# A helical minibinder for a Variovorax hemerythrin domain protein

The target was a hemerythrin HHE cation binding domain-containing protein from Variovorax.

Target sequence: MSAFDNALNHEIASLLASLSERLRPGPLDAPSQQMLHRLREVFSPALAAHDEWLSTQLFPALYESMAGSDAVCIRDMESGMRENHRSLAAQWRALAPLLGSDALPSTDAQALLPSIEPLAALCTHLADFERDELFPMAERLLSDEALARLRS

Starting binder: MTKEEIKEILREIIAFLRREWKRLAKIEKKLRGEGTEEVRILTDIVSGIFMAYRKAKRELYALQ

This is the structural model for those sequences.
Amino acid sequence: MSAFDNALNHEIASLLASLSERLRPGPLDAPSQQMLHRLREVFSPALAAHDEWLSTQLFPALYESMAGSDAVCIRDMESGMRENHRSLAAQWRALAPLLGSDALPSTDAQALLPSIEPLAALCTHLADFERDELFPMAERLLSDEALARLRS
Amino acid sequence: MTKEEIKEILREIIAFLRREWKRLAKIEKKLRGEGTEEVRILTDIVSGIFMAYRKAKRELYALQ
């Protein structure tokens, strides 16, 4: 069980799951507009914060604690995480123009699903990678003291 | 052997490697830091299992 909580994974995953369900019937209702507005507010800052925490805290700690062939594993995971972040950023760039200005567009709700659902899937893939691979490796390599500091 | 049969074998391999990696990682964590050649060899083997697991996952994804 992961000891880390990923803020990107928590609120954004909830918003994307709710939007995927609510947008399927068609018309863009007020709750969905509020969720899209919130998603527009939080997505880029959350992705940036996640990237910054990984690059300035987690991976440096892993590289400091590694031994032997650990470097191969850590580099492979870092490359995979960078790929995950590139994919998330690219899918966000596809979605963001559809959300428009502060006043949400009158875009039909079903037109958003082809951009929303892939973004949700990428967030799930990131969460799975963290839970199944990255965080267990961190628990293997880091001392209990280092783990406590990263958990804040 | 069909594509679906290969995918099922890869799923079994992935499950086995994940389980063994997690078990061996716990053992290795207790021993790492001793600085002996024997522990270094164990560390390298555990890392190799992780990389095999990662490769199997990539290959299964490529078959999807």

All structures and binding outcomes described here were predicted by computation, and none was measured.

(1) The first mutant combined A25V, T43S and V46A. Binder residues Ala25 and Val46 had rested against target Arg140, while Thr43 had grazed Ala67, Asp70 and Arg140. The mutant outperformed the starting design in silico and became the current lead. Val25 kept the contact with Arg140, Ala46 only brushed it, and binder Trp21 now packed there too. Redistributing bulk may have seated the arginine better, although no single replacement could be credited.

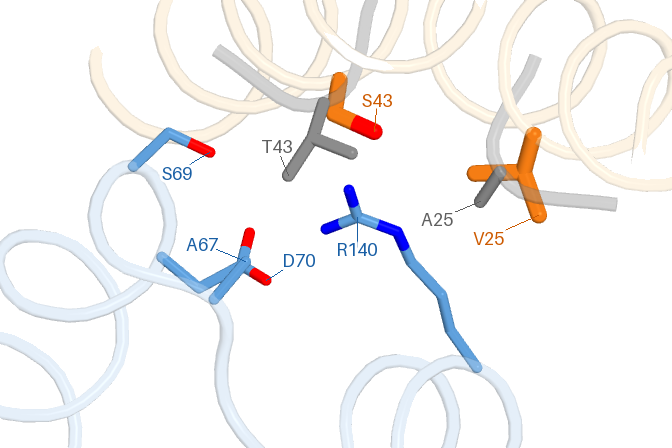
T43S and A25V beside target Ser69, Asp70 and Arg140, with old side chains gray, new ones orange and target residues blue. Dashes in these pictures mark polar contacts in a single prediction; the discussion ignores those that don't recur across predictions.

(2) E28D and K57R altered the binder's salt bridges from Glu28 to target Arg140 and from Lys57 to Asp132. Predicted affinity was lower, and the lead was retained. Asp28 still paired with Arg140, and Arg57 bridged both Asp132 and Glu133, but binder Trp21 lost its hold on Arg140. The shorter aspartate may have drawn that arginine into a less favorable position.

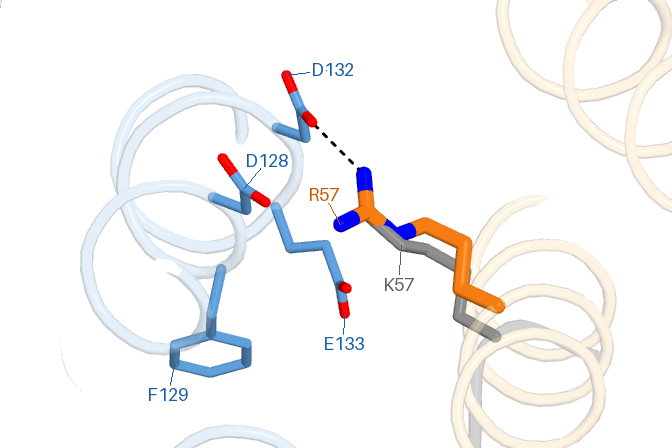
K57R near target Asp132 and Glu133.

(3) F50M and K57L replaced binder Phe50, which lay against target Cys73, Met77, Glu133 and Met137, and Lys57, the partner of Asp132. The pair was predicted to be strongly deleterious, and no reliable complex could be modelled. Flexible methionine may have been a poor substitute for the rigid ring, and leucine offered no charge to an acidic surface.

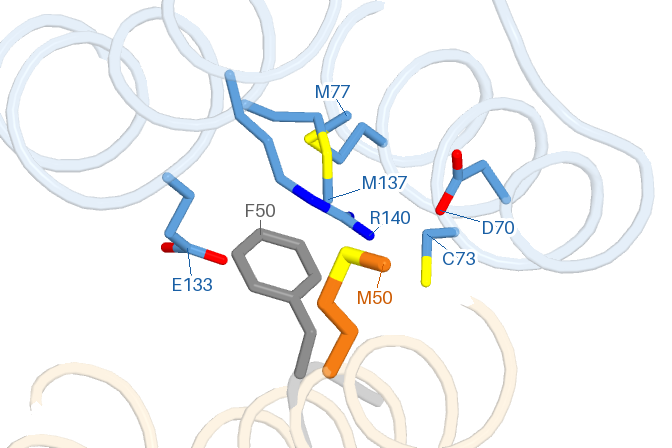
F50M laid onto the earlier design's pose, among target Cys73, Met77, Glu133 and Met137.

(4) R54Y, R58M and Y61Q were introduced along the binder's second helix. Arg54 had formed salt bridges with target Asp76 and Glu133, Arg58 had paired with Asp76, and Tyr61 had leaned on His125. This mutant was expected to be a much weaker binder. Tyr54 packed broadly, from Cys73 to Phe129, but Met58 and Gln61 made only glancing contacts. The added packing probably could not repay the lost salt bridges.

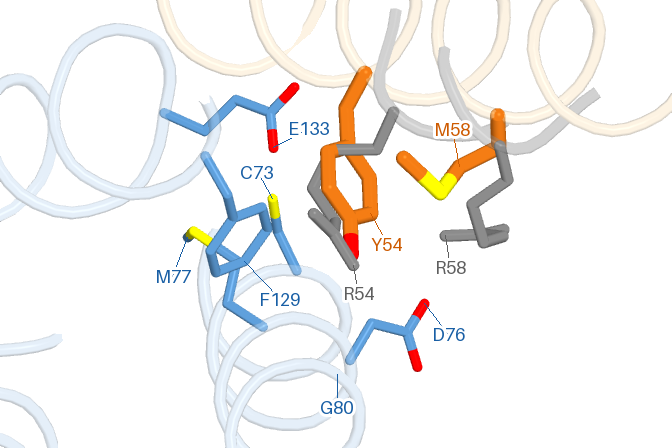
R54Y and R58M near target Asp76, Met77, Phe129 and Glu133.

(5) W21Y and V25M changed the first helix, where binder Trp21 covered target Pro136, Met137 and Arg140, and Val25 also met Arg140. The mutant underperformed badly in silico, with no dependable binding geometry. A smaller ring beside a longer, more mobile side chain may have spoiled the fit around Arg140.

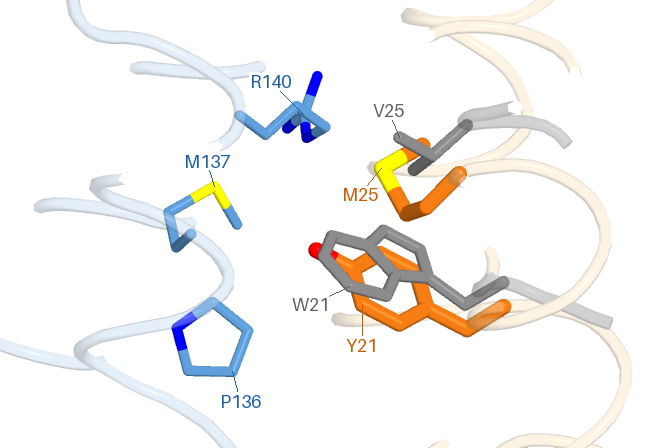
W21Y and V25M beside target Pro136, Met137 and Arg140.

(6) V39L and Y61R involved binder Val39, which had no consistent target contact, and Tyr61, which touched target His125. The combination was predicted to be neutral and was not carried forward. Leu39 stayed clear of the target, and Arg61 took over the packing on His125, suggesting that this contact did not require an aromatic ring.

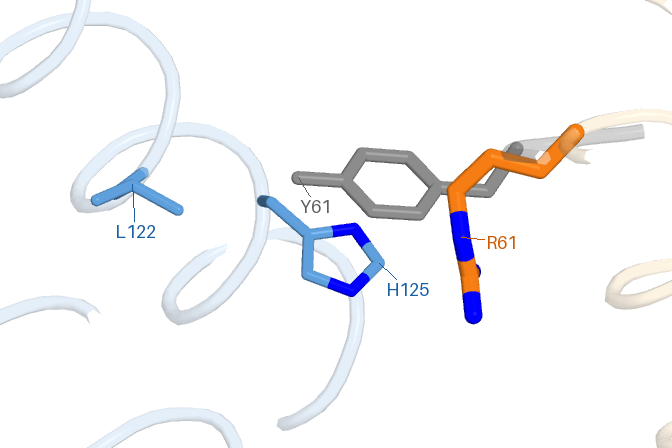
Y61R near target Leu122 and His125.

(7) M51A was paired with K57R. Binder Met51 had contacted target Val72, Cys73 and Asp76, while Lys57 had bridged to Asp132 and rested on Glu133. Predicted affinity was higher, and this mutant became the current lead. Ala51 made no lasting contact, but Arg57 formed salt bridges with both Asp132 and Glu133, as its broad guanidinium group allowed. Because K57R had also appeared in the less favorable mutant 2, its value seemed to depend on the accompanying replacement; trimming Met51 may itself have helped.

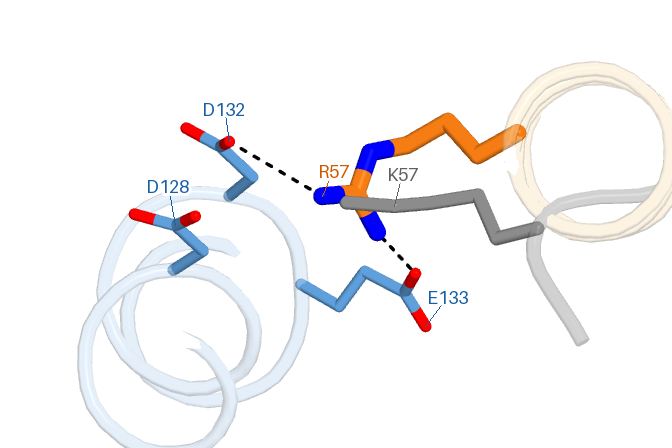
K57R beside target Asp128, Asp132 and Glu133.

(8) R23E and T36S affected the binder's first helix and connecting loop, at positions without persistent target contacts. Predicted affinity was essentially unchanged, so the lead stood. Neither new residue engaged the target, which probably explained why even a charge reversal was tolerated.

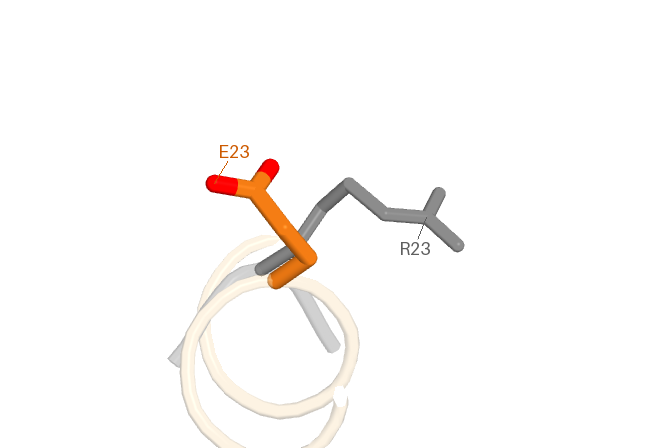
R23E, with no target residue close enough to be drawn.

(9) W21Q and R54E replaced binder Trp21, packed against target Pro136 and Arg140, and Arg54, paired with Glu133. Together they were predicted to destabilize the complex. The binder adopted a different pose, in which Gln21 made no regular contact and Glu54 hydrogen-bonded to target Asn84 and lay against Phe129. Loss of the indole and repulsion from the target's carboxylates could both have driven the shift.

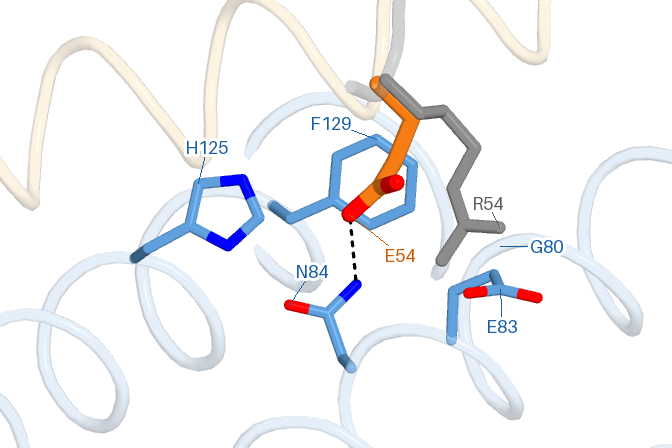
R54E near target Asn84 and Phe129, with the old binder laid onto the new pose.

(10) V25A and E28F changed neighbors of target Arg140: binder Val25 had packed on it, and Glu28 had formed a salt bridge with it. Predicted affinity was far lower. Ala25 lost contact, Phe28 scarcely reached the arginine, and binder Lys29 no longer packed on it either. Arg140 had apparently been deprived of both nonpolar cover and a countercharge.

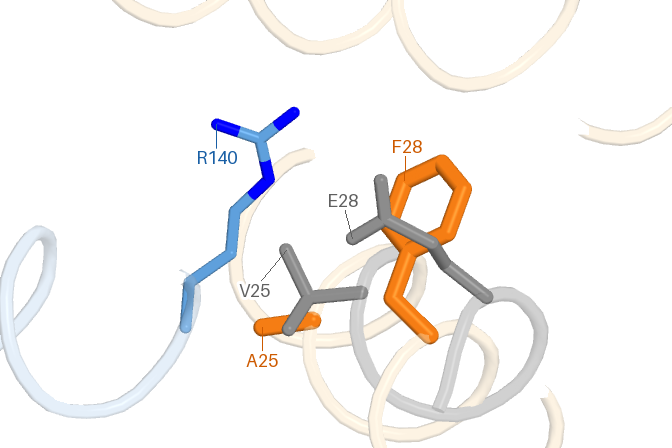
E28F and V25A beside target Arg140.

(11) V25W and R57Y placed aromatic rings where binder Val25 had met target Arg140 and Arg57 had bridged Asp132 and Glu133. The replacements were predicted to destabilize the complex severely, and its geometry became uncertain. Tryptophan may have crowded Arg140, while tyrosine could not balance the acidic pair.

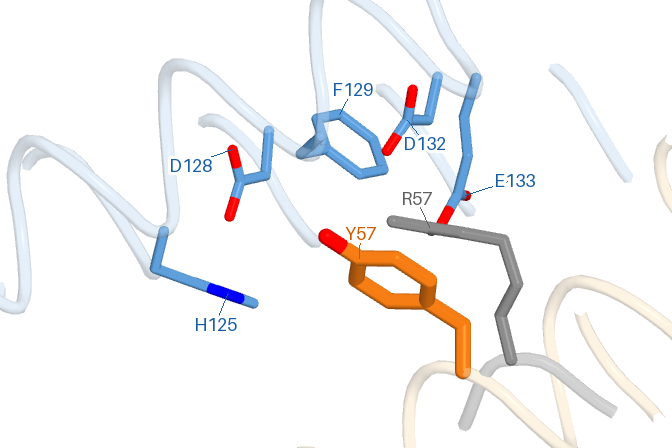
R57Y near target Phe129, Asp132 and Glu133.

(12) R32H, S47D and R54H came next. Binder Arg32 had hydrogen-bonded to the backbone of target Arg140, Ser47 had hydrogen-bonded to Asp70 and Arg140, and Arg54 had paired with Glu133. A much weaker binder was expected, and no convincing pose emerged. Placing Asp47 beside target Asp70 was a plausible source of repulsion, but the effects of the replacements could not be separated.

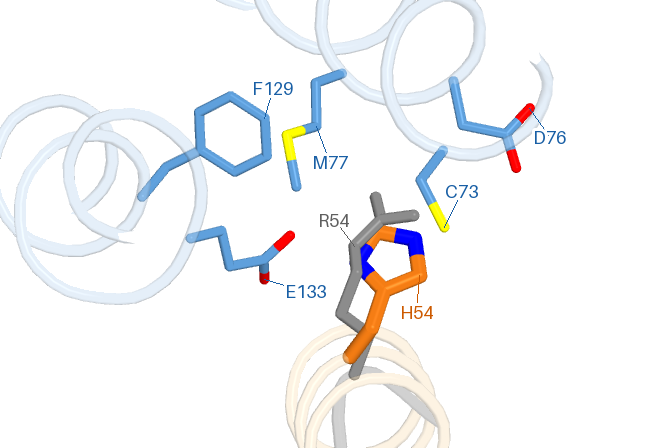
R54H among target Cys73, Asp76, Met77 and Glu133.

(13) V25A, A46T and Y61I were combined. Binder Val25 had contacted target Arg140 closely and Ala46 lightly, while Tyr61 had rested on His125. The mutant underperformed the current lead in silico. Ala25 and Thr46 both packed on Arg140, but Ile61 fell out of contact. Losing His125 may have been costly, as may the return toward the starting design's distribution of bulk around Arg140.

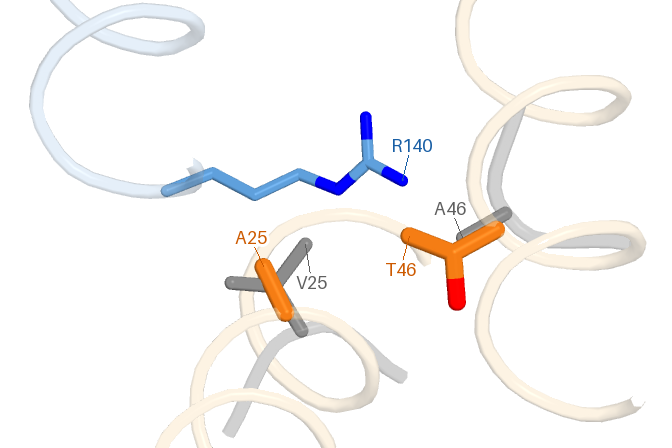
V25A and A46T beside target Arg140.

(14) R54K and R57H replaced binder Arg54, which paired with target Glu133, and Arg57, which paired with Asp132 and Glu133. Predicted affinity dropped sharply, and the binder could not be placed with confidence. Lysine preserved the charge at position 54 but offered a narrower hydrogen-bonding group. Histidine, shorter and mostly neutral, probably could not sustain the salt bridges at position 57.

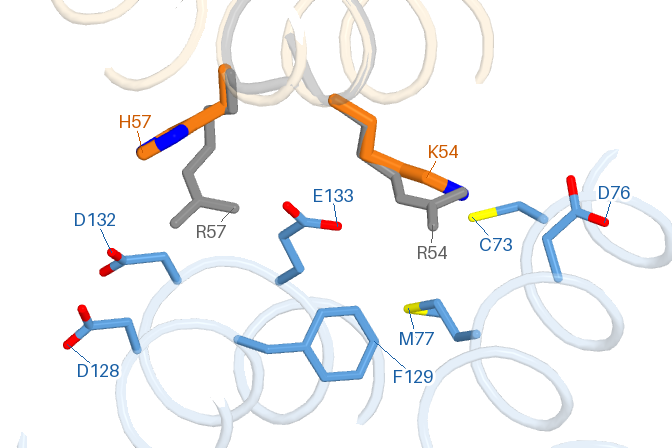
R57H and R54K laid onto the earlier design's pose, near target Asp76, Asp132 and Glu133.

(15) V25Y, Y53H and R54H altered binder Val25 against target Arg140, Tyr53 with its hydrogen bond to the Asp132 backbone, and Arg54 opposite Glu133. The set was predicted to be deleterious. His54 packed against Cys73 and Met77 and hydrogen-bonded to Asp76 and Glu133. However, His53 lost the backbone bond, and although Tyr25 touched Arg140, binder Trp21 and Lys29 no longer did. These losses may have outweighed any gain at position 54.

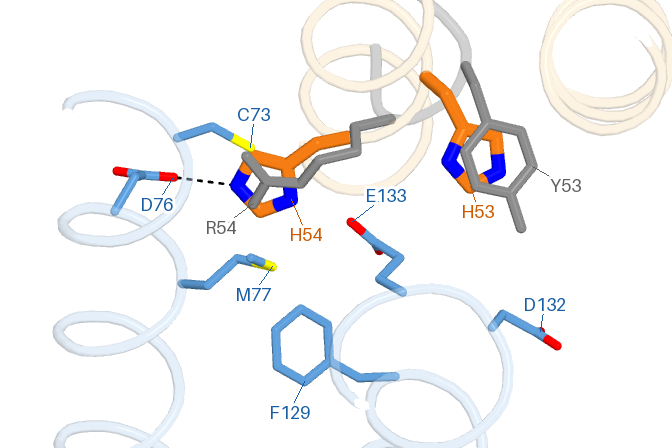
R54H and Y53H near target Asp76, Met77, Asp132 and Glu133.

(16) S43R and R54L replaced binder Ser43, whose backbone hydrogen-bonded to target Arg140, and Arg54, the partner of Glu133. The mutant was expected to be a weaker binder. Arg43 gained a salt bridge to Asp70 but brought positive charge close to Arg140. Leu54 packed on Cys73 and Glu133 without any polar bond, and binder Arg58 paired with Asp76. Repulsion and a poorly satisfied Glu133 may have offset the new salt bridges.

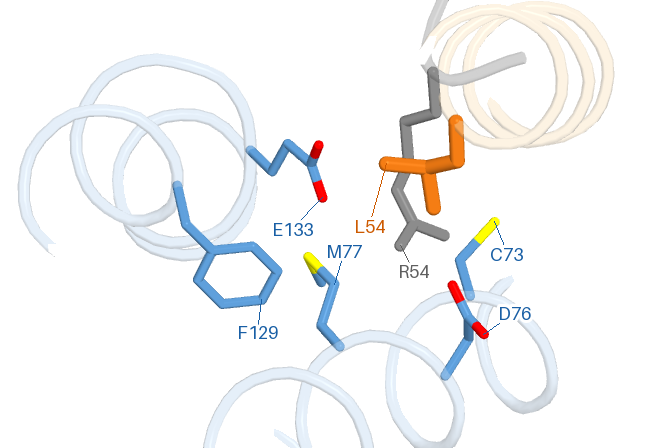
R54L among target Cys73, Asp76, Met77 and Glu133.

(17) S43D and D44G changed binder Ser43, with its backbone bond to target Arg140, and Asp44, which skimmed Ser69. In silico, the mutant underperformed. Asp43 bonded to Ser69 and Arg140 but sat near the like-charged Asp70, while Gly44 lost contact and binder Ser47 lost its hydrogen bond to Arg140. The adjacent opposite charges on the target seemed to disfavor either charge at position 43, though glycine may also have loosened the helix.

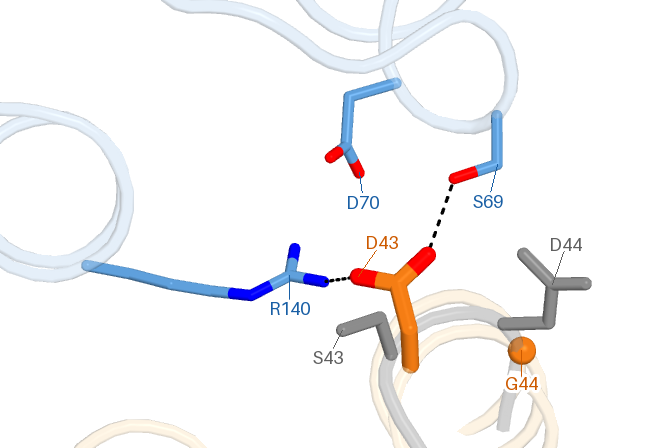
S43D and D44G beside target Ser69, Asp70 and Arg140.

(18) R54H was combined with R58K. Binder Arg54 had paired with target Glu133, whereas Arg58 no longer held a steady contact. The replacements were predicted to be beneficial and were kept. His54 nestled against Cys73, Asp76 and Met77 and hydrogen-bonded to Asp76 and Glu133. Lys58 formed a salt bridge with Asp76, and binder Phe50 regained contact with Met77. The compact, polar imidazole appeared to suit this mixed surface, so the setbacks in mutants 12 and 15 may have arisen from their other replacements. Its contribution was not isolated from that of Lys58.

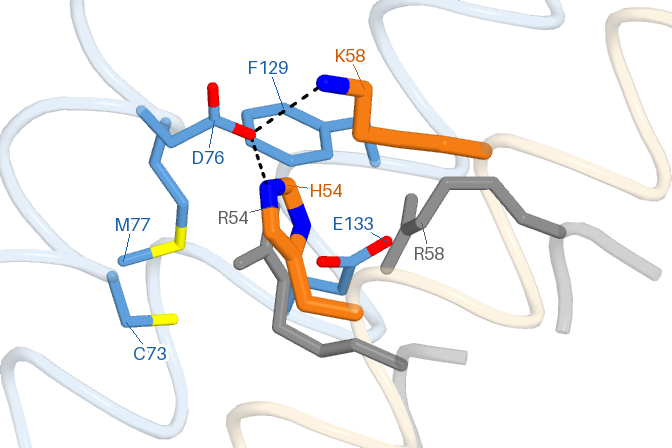
R54H and R58K near target Cys73, Asp76, Met77 and Glu133.

Mutant 18 was the best design overall, with a confidently modelled interface and a predicted affinity far higher than that of the starting binder. It carried A25V, T43S, V46A, M51A, R54H, K57R and R58K.

Final binder: MTKEEIKEILREIIAFLRREWKRLVKIEKKLRGEGTEEVRILSDIASGIFAAYHKARKELYALQ

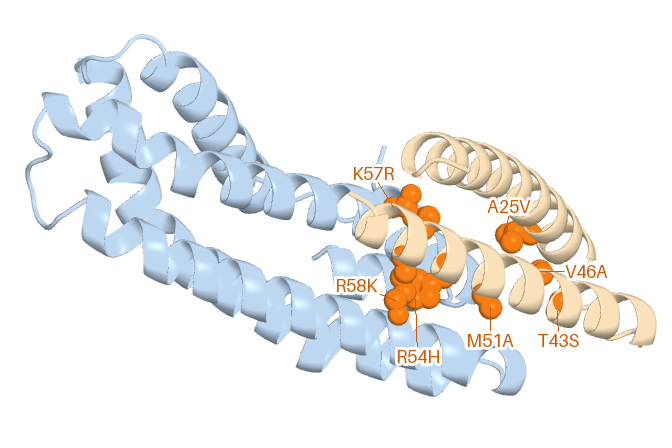
The whole final complex, with the target pale blue, the binder pale orange and side chains that differ from the start shown as orange spheres.

The predictions favored a binder that enclosed target Arg140 with an indole at position 21, a compact nonpolar side chain at 25 and glutamate at 28, with small residues nearby at 43 and 46. Binder Ser47 supplied a hydroxyl suited to target Ser69, Asp70 and Arg140. At the center, binder Phe50 covered target Cys73, Met77 and Met137, while alanine sufficed at 51.

Along the acidic stretch of the target, the predictions favored hydrogen-bond donors and positive charge: Tyr53 for the Asp132 backbone, His54 between Asp76 and Glu133, Arg57 across Asp132 and Glu133, and Lys58 beside Asp76. Tyrosine or arginine at binder position 61 reached target His125, and positions 23, 36 and 39 appeared tolerant.

Subject to the caveat that replacements were always tested in groups, the predictions argued against shrinking Trp21, Glu28 or Phe50, placing large side chains at 25, introducing charge at 43 or an acid at 47 or 54, and removing the positive charge at 57. Extra packing that came at the expense of polar partners for the target's carboxylates was not favored.